Researcher: The target is the bleomycin resistance protein from Rhodobacterales.

Target sequence: MPELLQLTPFVLCSSLQKQIDFYCDRLGFTCDFRQDNYAFLSRGKVAIRLLECPPRDDGRALGDDQSFYIDVAGIDDLYETLKAGLADLPEGRVRPPFNQPYQQREFHVLDEDGALVFFGEDIRPRL

Starting minibinder: MSRRISLAELRERAERKGVDYYIRVRPNDRNPEYPYAAGIKIFDPRTPRITSFSLSISAEDAAELAGGDAEAFDAADDDAETVERIYRVLE

Modelled complex:
């Protein structure tokens, strides 16, 4: 039977190496493949496809219209492992873990092109 | 000629409204006097809605923002309408 296996979105970037370094060094991804303007990065069960693109004609950043949400188990432990690397980013690039009104515990990071990356864990009570 | 934007005021307004705000700096050579941009992103979890804004800034302000030292920055006069929209979203 046919089966959907995974979602691996394209994430547009202005500099392939700069975004590889960001996701790998700051967010703990691994670069599994790189060729030309393309890279495949993974961590655990998630992956993204970085695609280097020309600047936008309107002068906005490539990440202004990009966002994605990563579901996490053990989000506080994850953040603790990333915290030192994220602390070097200027104020306003990272929001540490907090609880959202929609019953998710999240932390957020702006990537090097301004895409808002959500990390979230379900905290709804079990009955 | 410019509008001074307080990072503390932006943070306070975002917190009071219950929205997230984020800021980053990038080169933007559309205006030689303001060769950088402050990219501001606001996430409102209630709608939900993500909104992005771009404000032209000086190289000096860009360096302070990137270094984490900034208390404020000056937005170019050409961005006055965008500044109004940011404060309106944060009301």
């Amino acid at each position: 039977m046919p089966e959907l296996l995974q979602l691996t979105p394209f994430v547009l970037c202005s500099s392939l190496q700069k975004q590889i370094d960001f996701y790998c060094d700051r967010l703990g991804f691994t670069c599994d493949f790189r060729q030309d303007n393309y890279a495949f990065l993974s961590r655990g069960k998630v992956a993204i496809r970085l695609l280097e693109c020309p600047p936008r004609d309107d002068g906005r950043a490539l990440g202004d219209d990009q966002s994605f949400y990563i579901d996490v188990a053990g989000i506080d432990d994850l953040y603790e492992t990333l915290k030192a690397g994220l602390a070097d980013l200027p104020e306003g690039r990272v929001r540490p873990p907090f609880n959202q009104p929609y019953q998710q515990r999240e932390f957020h990071v702006l990537d090097e092109d301004g895409a808002l990356v959500f990390f979230g864990e379900d905290i709804r009570p079990r009955l | 000629m410019s509008r001074r934007i307080s990072l503390a005021e932006l943070r306070e307004r975002a917190e009071r409204k219950g929205v997230d705000y984020y800021i980053r700096v990038r080169p933007n050579d559309r205006n030689p006097e303001y060769p950088y941009a402050a990219g501001i992103k606001i996430f409102d979890p209630r709608t939900p809605r993500i909104t992005s804004f771009s404000l032209s800034i000086s190289a000096e302000d860009a360096a302070e923002l990137a270094g984490g030292d900034a208390e404020a920055f000056d937005a170019a006069d050409d961005d006055a309408e965008t500044v109004e929209r940011i404060y309106r979203v944060l009301e």

Modeller: All structures and binding outcomes here are model predictions, not measurements.

Researcher: The first trial is R24→V. This binder strand arginine touches target L110, D113 and G114 and hydrogen-bonds to the E112 backbone. What happens?

Modeller: Predicted affinity falls, so the start remains the incumbent. Valine meets target R93, L110 and E112, but may be too short to reach G114.

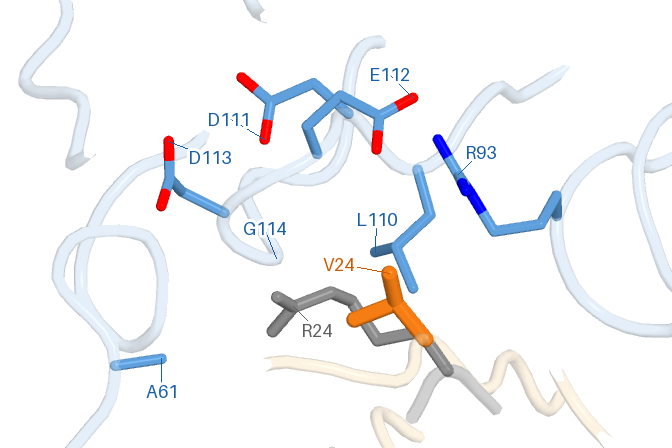
R24→V near target L110, E112 and G114, with the old side chain gray, the new orange and target residues blue. Only one of the repeated predictions is pictured each time, with dashes for its possible hydrogen bonds; the text follows the consensus of the predictions, so the two can differ.

Researcher: And R26→Q, further along that strand? The arginine hydrogen-bonds to the target's G59 backbone and lies against R60 and A61.

Modeller: Predicted binding is essentially unchanged, and the incumbent stays. Glutamine keeps the bond to target G59 and contact with A61, suggesting positive charge is dispensable here.

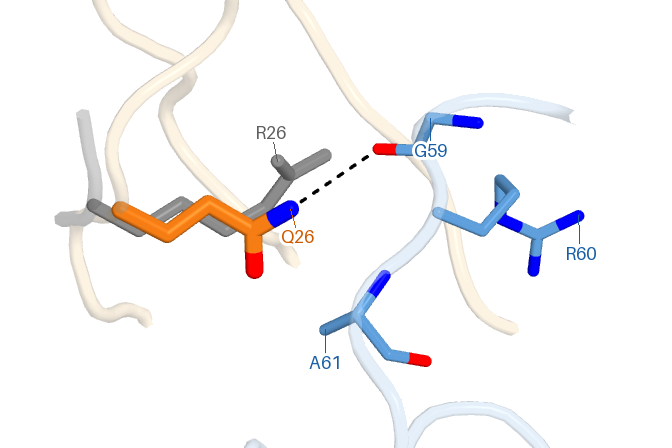
R26→Q beside target G59, R60 and A61.

Researcher: What about I23→L + P48→H? Binder I23 touches target G92 and pairs with it backbone to backbone; P48 has no stable contact.

Modeller: Predicted binding is improved, and both swaps carry forward. Leucine preserves the backbone pairing, while histidine reaches target Y102. Neither swap can take the credit alone.

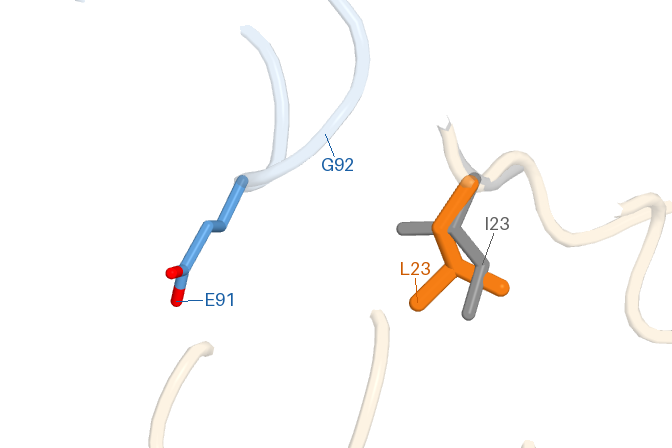
I23→L beside target E91 and G92.

Researcher: How does F43→M fare? This binder strand residue rests against target Y102 and F118.

Modeller: It underperforms in silico and is dropped. Methionine retains only target F118; a flexible chain probably covers this aromatic patch less well than a ring.

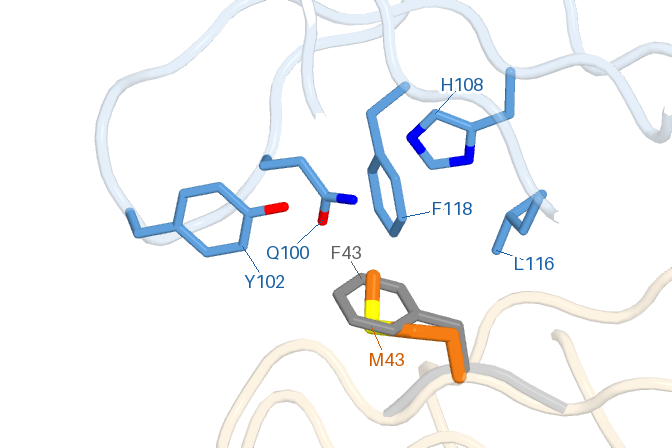
F43→M near target Y102, H108 and F118.

Researcher: Take H48→N + S52→L, which share a binder strand. Histidine touches target Y102; serine touches target D64 and hydrogen-bonds to its backbone.

Modeller: The pair is predicted to bind far worse than the incumbent. Asparagine only grazes target Y102, and leucine meets D64 without the hydrogen bond. Binder I50 also loses target F118. A greasy side chain may suit the polar site poorly, though the swaps aren't separated.

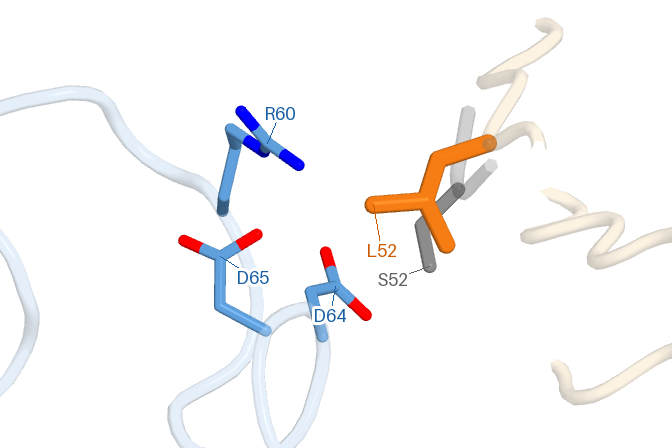
S52→L near target R60, D64 and D65.

Researcher: And Y22→N + N28→Q? The binder's strand tyrosine contacts target R95, H108, L110 and L116, hydrogen-bonding to H108. The loop asparagine skims target G59.

Modeller: Predicted binding is reduced, so neither stays. Binder N22 keeps target L110 and bonds to the G92 backbone, while binder Q28 finds no lasting partner. Losing the ring's broad coverage is a plausible cause, but isn't isolated.

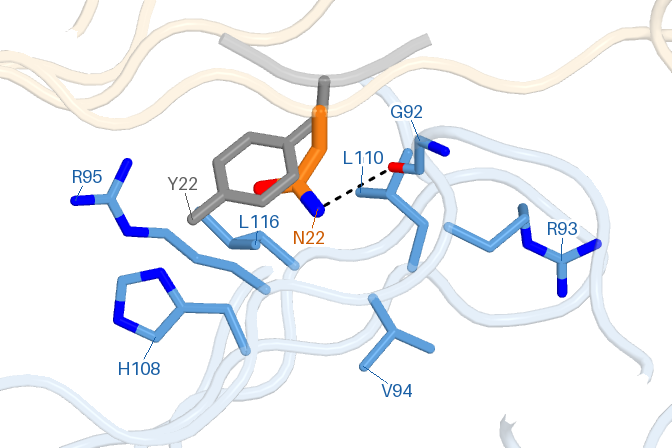
Y22→N among target G92, R95, H108, L110 and L116.

Researcher: What of Y22→F, removing the hydroxyl from the ring that meets target H108?

Modeller: Predicted affinity holds about level, and the incumbent keeps tyrosine. Phenylalanine still covers target R95, H108, L110 and L116, so packing seems to matter more than the hydrogen bond.

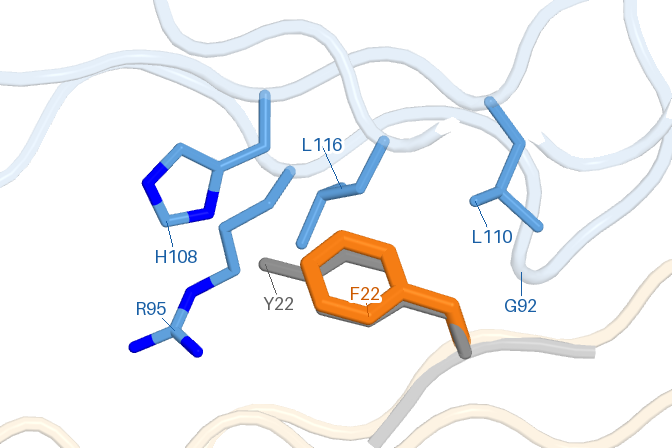
Y22→F against target R95, H108, L110 and L116.

Researcher: Next is K41→R. This binder strand lysine hydrogen-bonds to the backbones of target G63, D64 and G114, and lies across L110 and L116.

Modeller: Predicted affinity falls sharply, and lysine stays. Arginine bonds to the backbones of target G63, Q66 and G114 and touches D64, but leaves the leucines. Its broad, flat tip probably fits poorly where lysine's compact amine sits, despite the same charge.

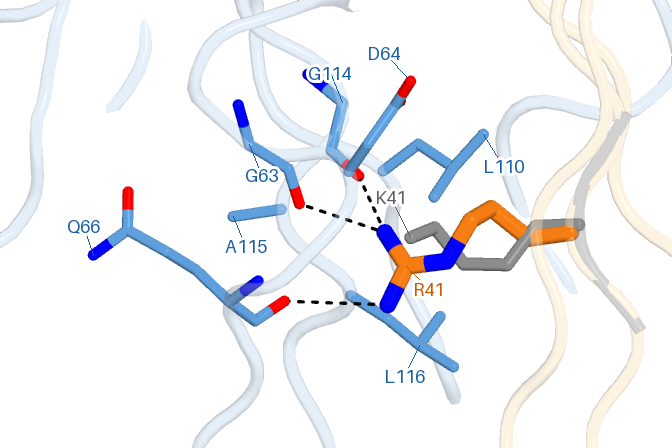
K41→R among target G63, D64, Q66, L110, G114 and L116.

Researcher: And H48→V, where the binder's histidine leans on target Y102?

Modeller: Predicted binding barely moves, so histidine remains. Valine makes no persistent contact, which suggests that touching Y102 from here contributes little.

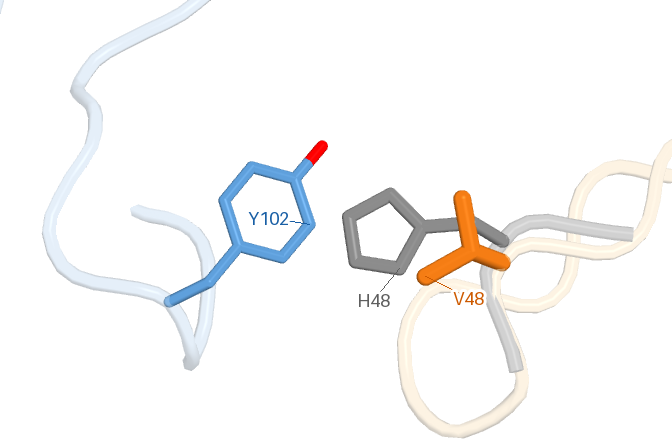
H48→V beside target Y102.

Researcher: How about L23→R + R26→K? The leucine pairs with target G92's backbone; binder R26 bonds to target G59's backbone and touches A61.

Modeller: That design is less likely to bind, by the model, and is discarded. Binder R23 keeps the pairing and adds a salt bridge to target E91. The lysine merely brushes target A61 and D64, and its lost bond to G59 may outweigh that bridge, though either swap could be responsible.

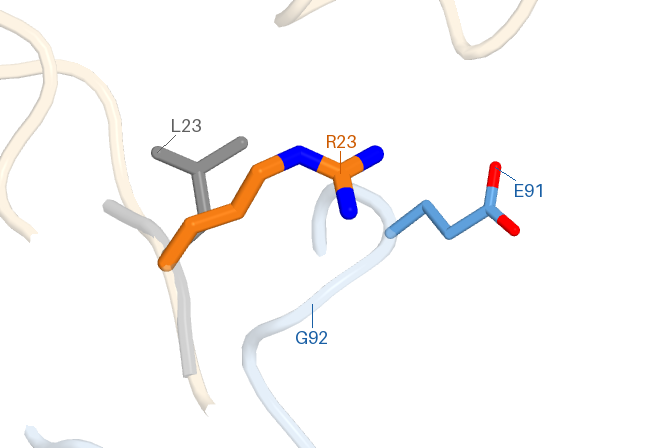
L23→R beside target E91 and G92.

Researcher: What does F43→L do to the position facing target Y102 and F118?

Modeller: Predicted binding is greatly reduced; phenylalanine stays. Leucine touches target L116 and F118 but misses Y102, which binder P45 also loses. As with methionine, being hydrophobic seems insufficient without the ring.

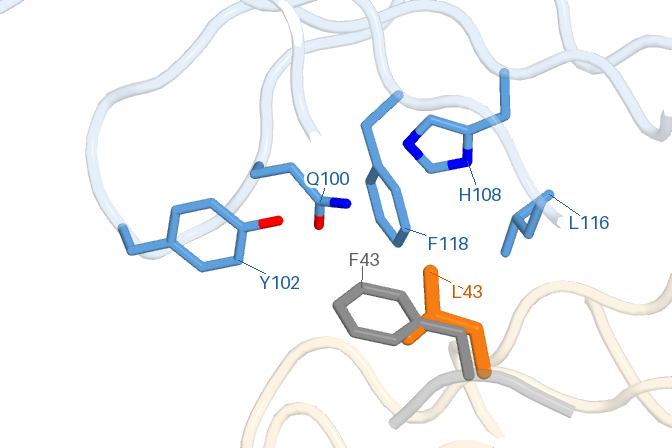
F43→L near target Y102, L116 and F118.

Researcher: And R24→H? In the incumbent, this arginine touches target R93, D113 and G114 and bonds to the E112 backbone.

Modeller: It outperforms in silico and becomes the incumbent. Histidine settles against target L110 and G114 without the E112 bond, and binder Y21 gains a hydrogen bond to target E91. A compact ring may fill this spot better than long arginine or short valine.

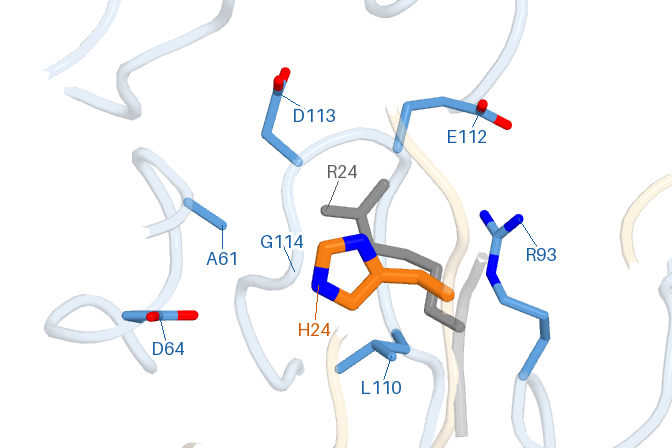
R24→H near target L110, E112 and G114.

Researcher: Consider H24→Y + R30→Y. The histidine touches target L110 and G114. The binder's loop arginine bonds to target D57's backbone and contacts D58 and G59.

Modeller: Together they are predicted to bind worse, so the incumbent stands. Binder Y24 adds target D113, while binder Y30 retains only target G59. Either extra bulk at 24 or lost loop contacts could explain it.

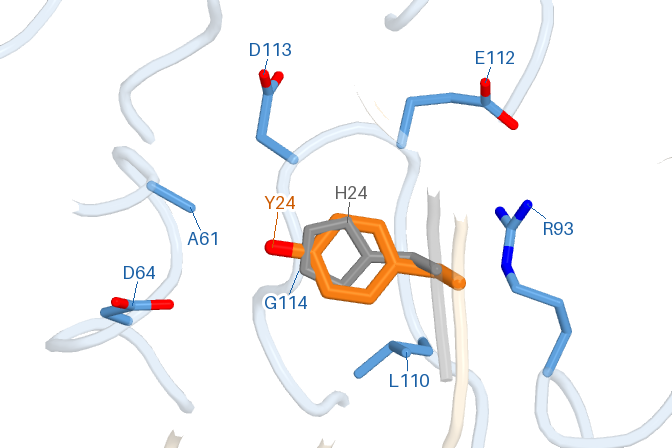
H24→Y near target L110, D113 and G114.

Researcher: What about S52→H, replacing the serine that touches target D64 and bonds to its backbone?

Modeller: Predicted affinity falls, and serine is retained. Histidine touches target R60 and D64, trading the backbone bond for one to R60. Binder K41 also loses target G63 and L116. As with leucine, a larger side chain may disturb this polar network.

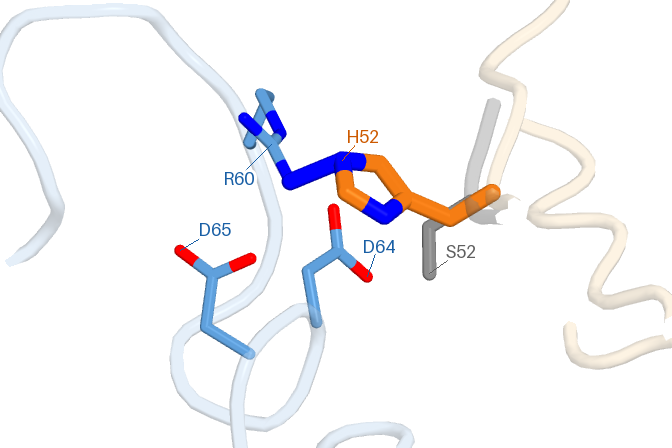
S52→H near target R60, D64 and D65.

Researcher: And L7→Y + Y22→K? The binder's helix leucine touches target E91; the tyrosine covers target G92, H108, L110 and L116 and bonds to H108.

Modeller: The pair underperforms heavily in silico and is dropped. Binder Y7 still meets target E91. Lysine contacts target V94, R95, H108 and L110 but loses L116. Removing the ring and placing positive charge near target R95 probably hurts, though the helix swap may contribute.

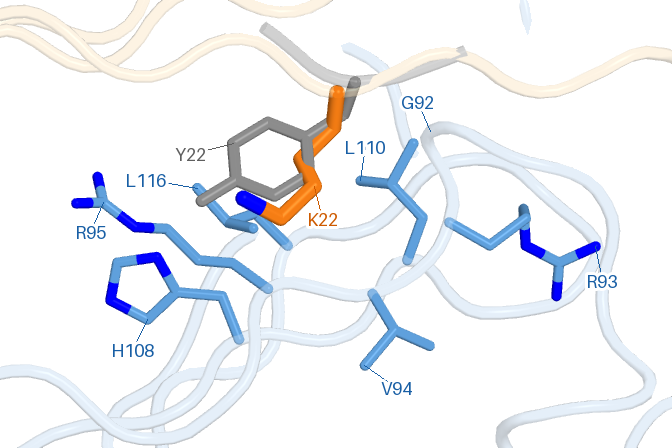
Y22→K among target V94, R95, H108, L110 and L116.

Researcher: How does R26→Y fare? The arginine bonds to target G59's backbone and touches A61.

Modeller: Predicted affinity rises, making this the incumbent. Tyrosine bonds to the backbones of target G59 and A61 and rests against R60 and A61. Binder K41 gains a salt bridge to target D64, and binder S52's backbone bonds to target R60. The ring plausibly adds packing while preserving hydrogen bonding to this loop.

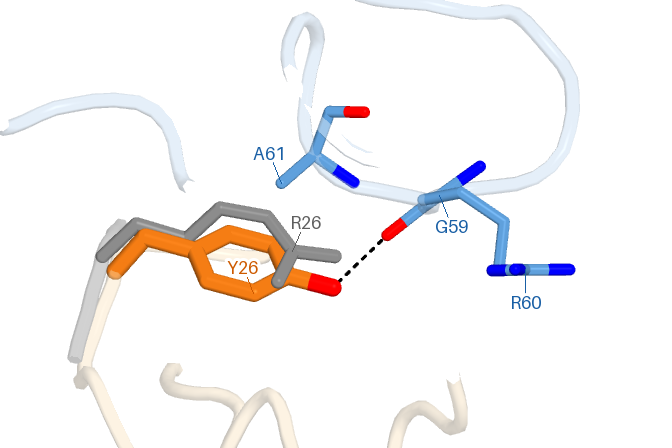
R26→Y beside target G59, R60 and A61.

Researcher: Which design is best overall?

Modeller: The one carrying I23→L + R24→H + R26→Y + P48→H. It is predicted to bind far better than the start, with a confidently modelled interface.

Final sequence: MSRRISLAELRERAERKGVDYYLHVYPNDRNPEYPYAAGIKIFDPRTHRITSFSLSISAEDAAELAGGDAEAFDAADDDAETVERIYRVLE

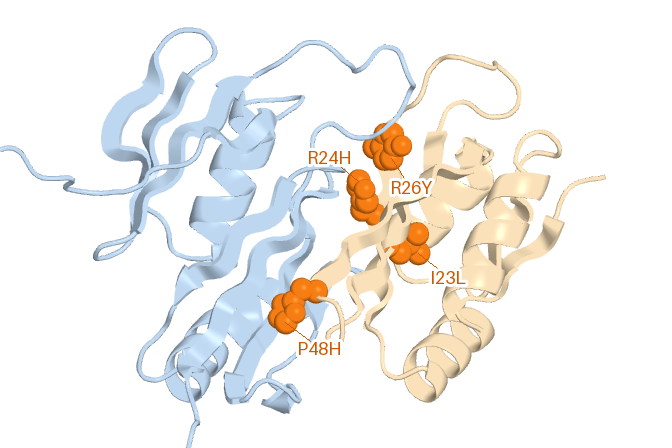
The final complex, with the target pale blue, the binder pale orange and side chains changed from the start as orange spheres.

Researcher: What does this target want from a binder?

Modeller: The predictions favor aromatic rings at binder positions 22 and 43, covering the target's strand residues H108, L110, L116 and F118. They favor lysine at 41 and a small hydrogen-bonding serine at 52, both engaging the target's loop backbone at D64. Binder 23 pairs with target G92 through its backbone, 24 does best with compact histidine, and 26 with tyrosine, which both packs and hydrogen-bonds. Binder 48 tolerates histidine or valine.

The predictions disfavor arginine at 41, aliphatic replacements at 43, valine at 24 and extra bulk at 52. Losing the ring at 22 also looks costly, although that evidence comes only from paired swaps.